# A minibinder on the helical face of an Hpt domain

The surface covered by this binder lay across the helices of an Hpt domain-containing protein from Actinomycetes. It offered leucine, phenylalanine and valine side chains, bordered by charged and polar residues. All structures and changes in binding described here came from computation, not measurement.

Target sequence: MSVFDEEALIKLGRDLTNMRFALQFAQRYRTMLAQRVDRILLALQEDDAVEAMDATLSLKVASTTVGTVELADLALLIEVDVRSRELARARELAARLPDAAARADRALADYLVA

Starting binder, 63 residues: MSALELVRDLMRSVVDAGDDDWLDELADVFDYYITRYARHDDDAVDLRDALVDALRDVFEENE

In silico complex, binder last:
Amino acid sequence: MSVFDEEALIKLGRDLTNMRFALQFAQRYRTMLAQRVDRILLALQEDDAVEAMDATLSLKVASTTVGTVELADLALLIEVDVRSRELARARELAARLPDAAARADRALADYLVA
Amino acid sequence: MSALELVRDLMRSVVDAGDDDWLDELADVFDYYITRYARHDDDAVDLRDALVDALRDVFEENE
Repeated sequence: MSVFDEEALIKLGRDLTNMRFALQFAQRYRTMLAQRVDRILLALQEDDAVEAMDATLSLKVASTTVGTVELADLALLIEVDVRSRELARARELAARLPDAAARADRALADYLVA
Repeated sequence: MSALELVRDLMRSVVDAGDDDWLDELADVFDYYITRYARHDDDAVDLRDALVDALRDVFEENE
């Protein structure tokens, strides 16, 4: 599984008949990415399972849409643990989010410049 | 009105206004919908498809 699958953005642009919008949306995703990660980390630090679920699903859907598949997969694993109320395990997985987000942002930045 | 219809109306309003920050506003609407509805949906692809359908409808109306 790669960090970024550009086919997701190509499909988004095709489905909307608007590739420029798909690329602009990917750029917005980058600007919000740190905030989405921080939201998950804070919710888990506070044992707020409801907020942790909302934050994790937000990252999963956004990441699936833009093709940051490593993050989407990590978000799915965290979601499973939050849904099962295994918050300690969810926090262990979520500790991997900052590095994964940095990889995802770099991959998107490289793609959008090219 | 359903949440999807509300999101569609918000997306239409943002696109129609065409302000300099309209992409940021669309991202905010997208995030709002995900935040409010993500727990009702086990499949990120289904949520993505619903948002794409709504936005495509708005784009087709304004072509």

The binder's second helix ran across the target's Phe21, Phe25 and Val61, forming salt bridges with target Arg28 and Arg36. A loop led into its third helix, which covered target Leu12, Asp15 and Leu16 and also reached Phe21. Each step applied one or more swaps to the incumbent, the best design up to that point, and was judged against it.

## The second helix and the adjoining loop

In a word, the prediction for A27E was worse, and by a wide margin. Binder Ala27 had only grazed target Arg28. Glutamate might have paired with that arginine, but no reliable complex emerged, perhaps because the position was too enclosed for a charge. The starting design remained the incumbent.

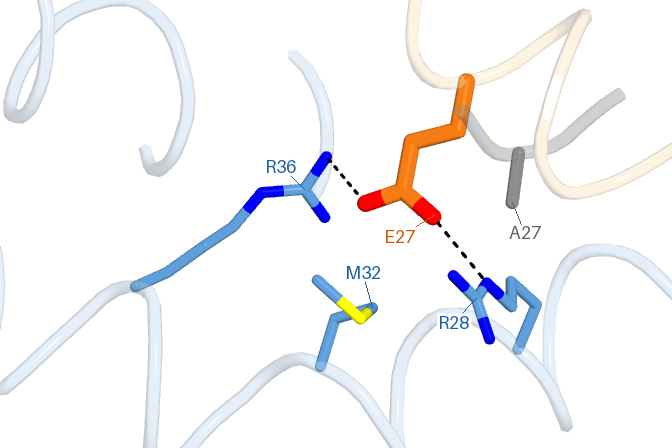
A27E near target Arg28, Met32 and Arg36, with the old side chain gray, the new one orange and target residues blue. Only one of the repeated predictions is pictured each time, with dashes for its possible hydrogen bonds; the text goes by what most predictions agree on, which may be fewer bonds.

In this binder, L47I did not appreciably alter predicted binding and was not kept. Loop residue Leu47 had rested against target Val61, whereas isoleucine found no lasting partner. Gains and losses elsewhere in the interface may have balanced out.

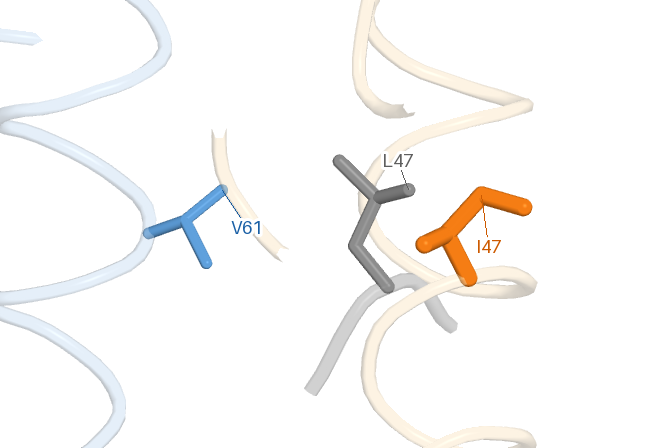
L47I beside target Val61.

According to the model, F30R likely diminished binding severely, and it was dropped. Binder Phe30 had lain against target Phe25 and Thr65; with arginine, the binder could not be placed with confidence. A charged group was probably a poor substitute for a ring in this largely nonpolar setting.

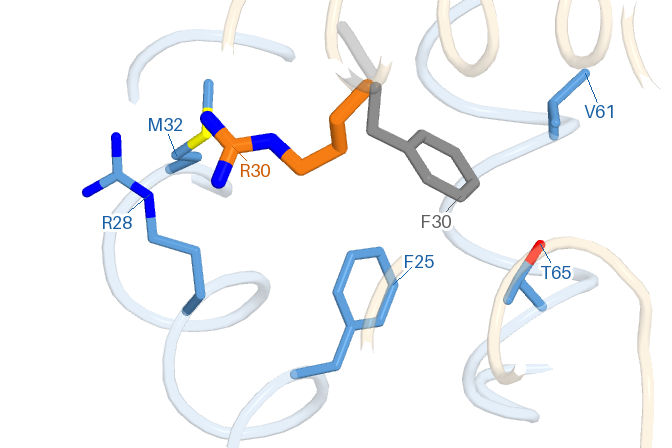
F30R, overlaid on the earlier pose, with target Phe25, Arg28, Met32, Val61 and Thr65.

## The third helix and its neighbours

D24N+L55K+F59A made predicted binding far weaker and was discarded. Binder Asp24 had held no steady contact, but Leu55 and Phe59 on the third helix had both covered target Leu16 and Phe21. Losing that hydrophobic cover plausibly explained the variant's uncertain placement, although no swap was isolated.

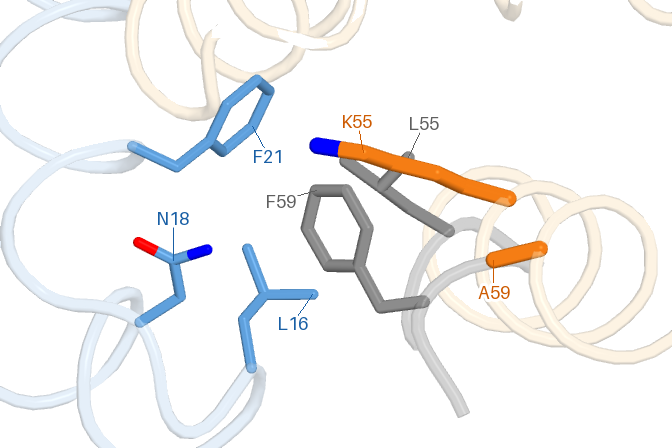
F59A and L55K, overlaid on the earlier pose, with target Leu16, Asn18 and Phe21.

The computed verdict on D31S+R48F was brief: far worse. Binder Asp31 had formed a salt bridge with target Arg36. Binder Arg48 had formed another with target Asp15 while lying along Lys11, Leu12 and Thr65. Neither replacement could supply the missing charge, which may be why no convincing complex appeared. The incumbent stood.

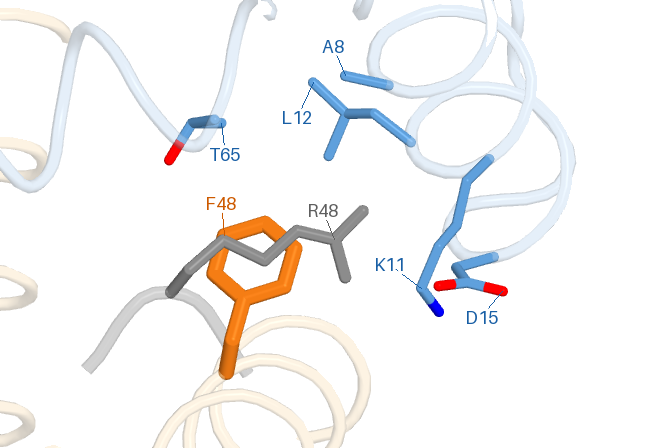
R48F among target Lys11, Leu12, Asp15 and Thr65.

In this design, F30Y+V52Y sharply reduced predicted binding and was rejected. One swap added a hydroxyl to the ring facing target Phe25; the other enlarged a valine lying against target Asp15 and Leu16. The binding arrangement became uncertain, possibly through burial of a polar group, crowding, or both.

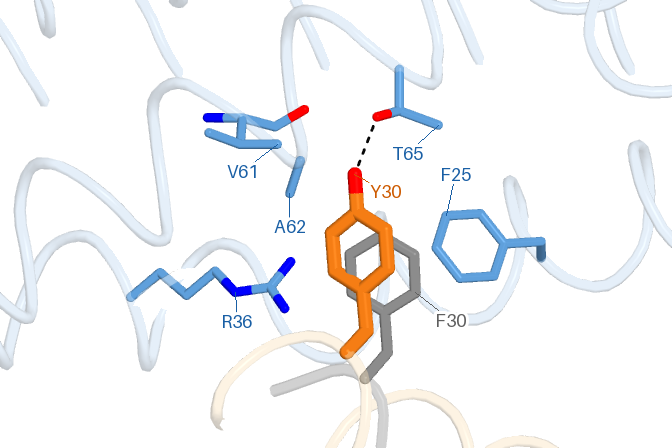
F30Y with target Phe25, Arg36, Val61, Ala62 and Thr65.

By the model's account, R56K likely enhanced binding, and it entered the incumbent. Binder Arg56 had hydrogen-bonded to the backbone of target Asp15, whereas lysine leaned on target Leu16, whose nonpolar surface may have suited its flexible carbon chain. Other contacts shifted too, with binder Ala27 reaching target Phe21 and binder Asp31 reaching target Phe25, so the benefit need not have been local.

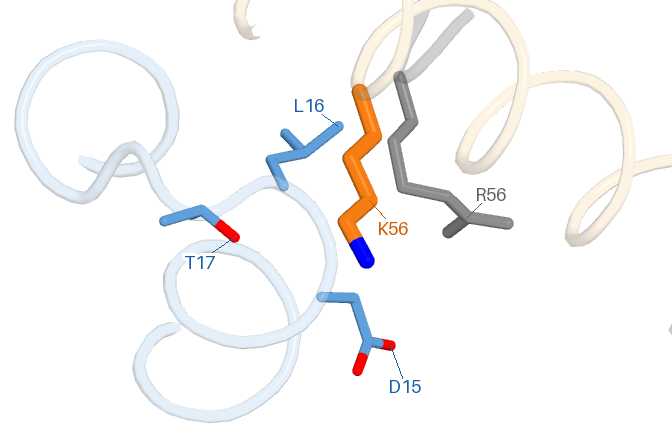
R56K beside target Asp15, Leu16 and Thr17.

L55Y+F59L made modelled binding much weaker and was set aside. Binder Leu55 and Phe59 had shared target Leu16 and Phe21, with Phe59 also meeting Asn18. The variant had no dependable placement. A bulkier, more polar tyrosine may have fitted badly, but this step alone could not separate the swaps.

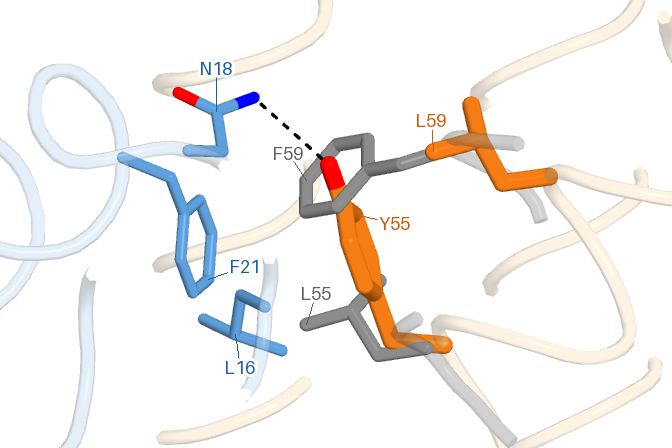
L55Y and F59L with target Leu16, Asn18 and Phe21.

Put briefly, the prediction for D31S+F59R was far worse. The swaps removed the binder's charged partner for target Arg36 and introduced a charge where a ring had covered target Leu16 and Phe21. Either could have accounted for the lack of a credible complex, and neither was retained.

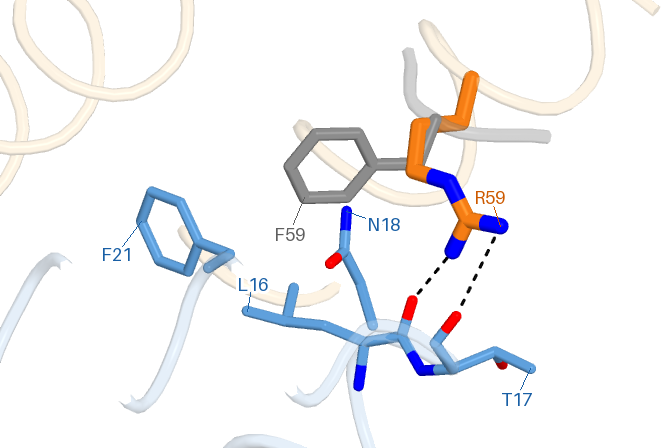
F59R near target Leu16, Thr17, Asn18 and Phe21.

In this binder, D24E+R48Y left expected binding about the same, and the incumbent stayed. Binder Asp24 had by now acquired a hydrogen bond to target Gln24 and a salt bridge to Arg28; glutamate simply rested against Gln24. At binder position 48, tyrosine exchanged a hydrogen bond with target Thr65 for one with Asp15, plus contact with Leu12. New salt bridges elsewhere may have helped offset the losses.

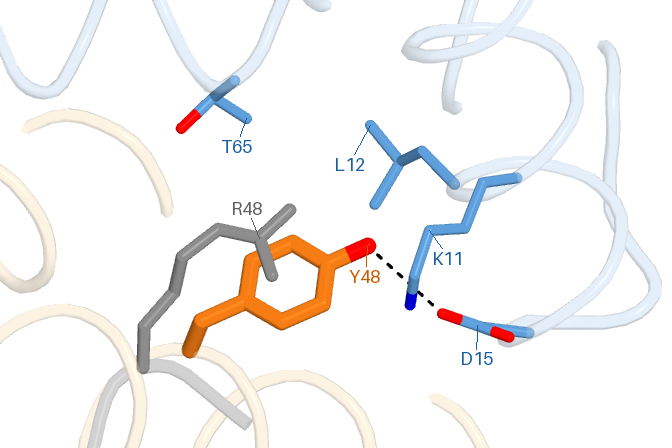
R48Y among target Lys11, Leu12, Asp15 and Thr65.

The model indicated that L51I+F59L likely enhanced binding, and both swaps were carried forward. Binder position 51 had no persistent target contact before or after, while Leu59 kept target Asn18 and Phe21 but lost Leu16 in this structure. The contacts did not explain the gain. The tolerance of leucine here did, however, make L55Y the likelier cause of the earlier setback with F59L.

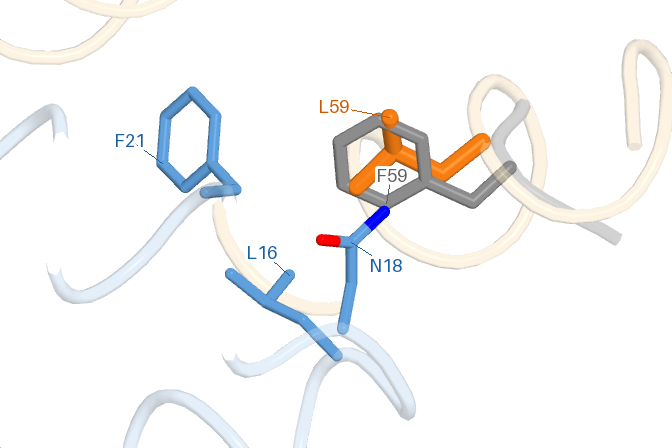
F59L with target Leu16, Asn18 and Phe21.

## The rim around the target's Gln24

D24T+A38I made predicted binding weaker and was not adopted. Binder Thr24 preserved the hydrogen bond to target Gln24 but lost the salt bridge to Arg28. In the binder's loop, Ile38 pressed against target Val61, which alanine had only brushed. The lost charge or the added bulk may have outweighed that closer contact.

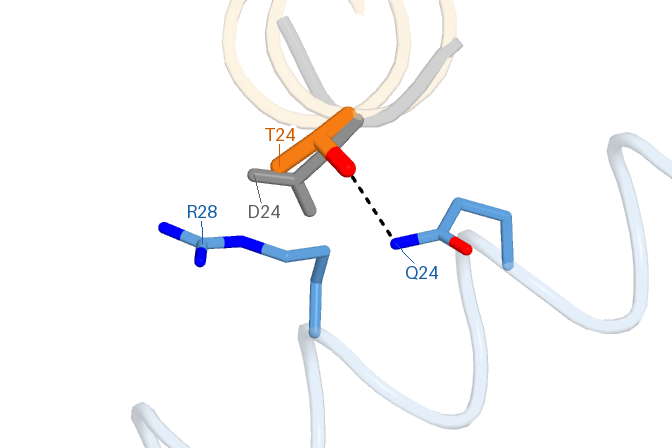
D24T beside target Gln24 and Arg28.

One word summed up the forecast for L23R+R48Y: better. Both joined the incumbent. Binder Leu23 had lain against target Arg20, Phe21 and Gln24, whereas arginine merely sat near the like charge of Arg20, which hardly explained an improvement. Binder Tyr48 met target Thr65 more fully than arginine had, and binder Ala27 and Asp31 gained contacts with target Phe25 and Met32, respectively. This packing may have helped, but neither swap could be credited alone.

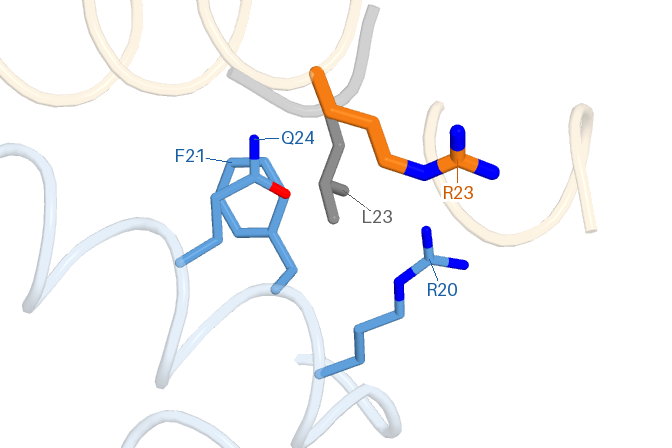
L23R near target Arg20, Phe21 and Gln24.

On this background, D24E scarcely altered computed binding and was left behind. Binder Asp24 had hydrogen-bonded to target Gln24 and touched Arg28, while the longer glutamate only skimmed Gln24. A new salt bridge from binder Asp31 to target Arg28 may have compensated.

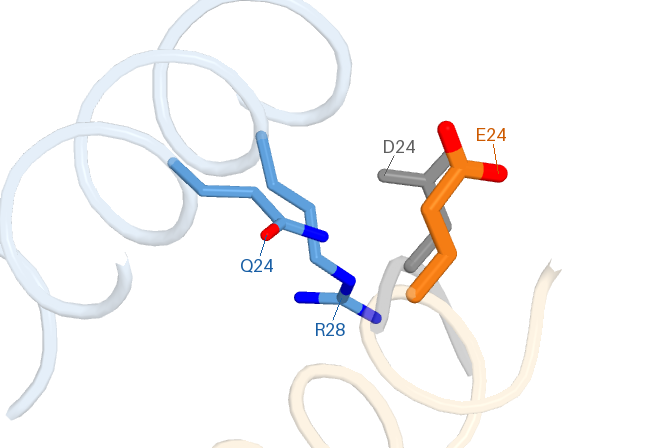
D24E beside target Gln24 and Arg28.

## The nonpolar patches and the loop

From what the model said, I34L+L59N likely diminished binding greatly, so the incumbent held. Binder Ile34 had fitted against target Val61 and Thr65, and binder Leu59 against target Leu16, Asn18 and Phe21. No trustworthy arrangement remained. Altered branching at the first site or a polar amide at the second could have disrupted packing.

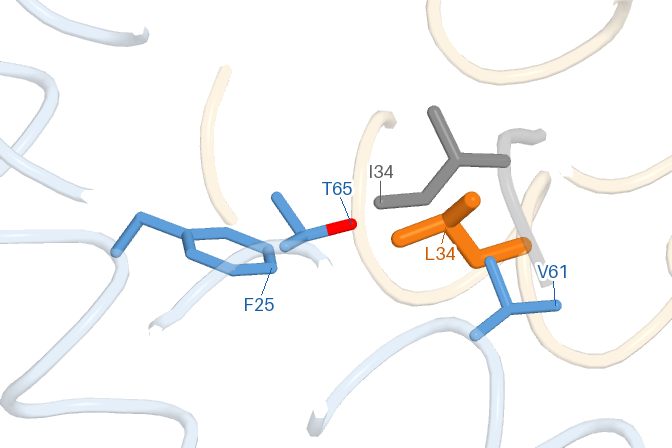
I34L with target Phe25, Val61 and Thr65.

A27I+V52A+E63D made predicted binding stronger, and all three swaps were kept. Binder Ile27 extended alanine's contacts with target Phe21 and Phe25 to include Gln24 and Arg28. Binder Ala52 largely withdrew from target Asp15 and Leu16, while binder Tyr48 gained a hydrogen bond to that aspartate. The binder's terminal residue 63 remained without a steady partner. Nonpolar filling at position 27 was a plausible explanation, consistent with glutamate's poor showing there, but it was not tested separately.

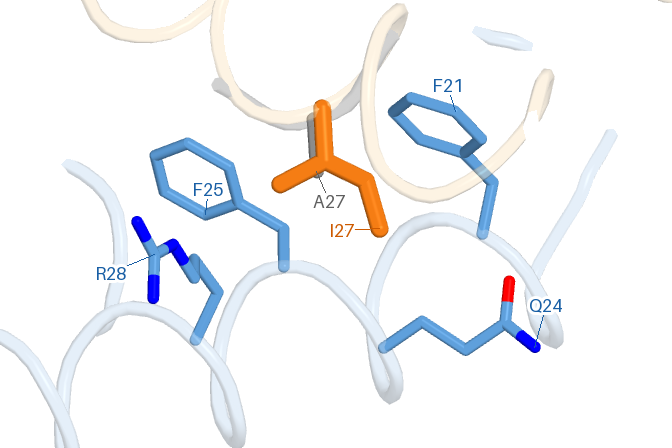
A27I among target Phe21, Gln24, Phe25 and Arg28.

Reduced to a word, the prediction for A44L+A50G was worse, and neither swap was kept. Neither binder alanine had engaged the target steadily; Leu44 in the loop only just reached target Val61, and Gly50 found no partner. The contacts explained little, although glycine's flexibility may have destabilized the third helix.

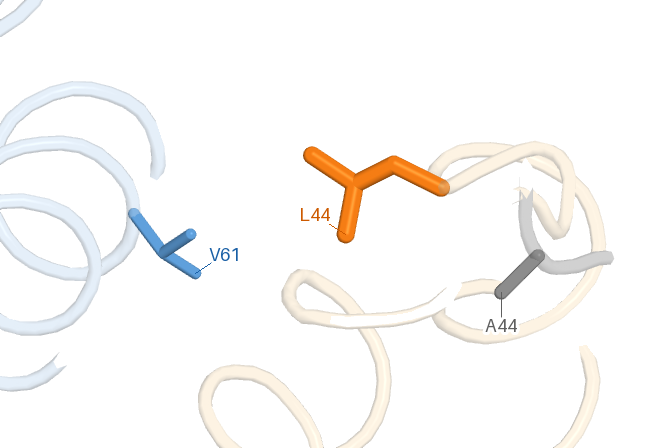
A44L near target Val61, with the old binder overlaid on the new pose.

## The interface as a whole

The best design carried L23R+A27I+R48Y+L51I+V52A+R56K+F59L+E63D. It was predicted to bind far better than the starting design, with a confidently modelled interface.

Final sequence: MSALELVRDLMRSVVDAGDDDWRDELIDVFDYYITRYARHDDDAVDLYDAIADALKDVLEEND

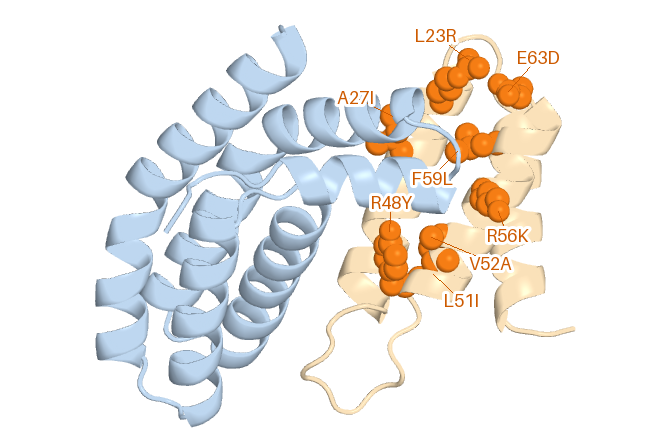
The final complex, with the target pale blue, the binder pale orange and side chains that differ from the start as orange spheres.

The predictions favored a nonpolar centre with closely fitted side chains. On the binder's second helix, this meant aliphatic Ile27 against target Phe21 and Phe25, aromatic Phe30 against target Leu12 and Phe25, and branched Ile34 against target Val61 and Thr65. On its third helix, Leu55 and Leu59 covered the patch around target Leu16 and Phe21, and lysine was preferred to arginine at position 56, the only gain traced to a single swap.

Around that centre, the favored design kept complementary polar groups. Binder Asp28 and Asp31 paired with target Arg28 and Arg36, binder Arg36 and Arg39 paired with target Asp54, and binder Tyr48 hydrogen-bonded to target Asp15.

The predictions argued most directly against charge in the binder's central positions, namely glutamate at 27 and arginine at 30. With less certainty, because the swaps came in combinations, they also disfavored polar or charged residues at 55 and 59, alanine at 59, tyrosines at 30 and 52, loss of the acid at 31, and glycine within the third helix.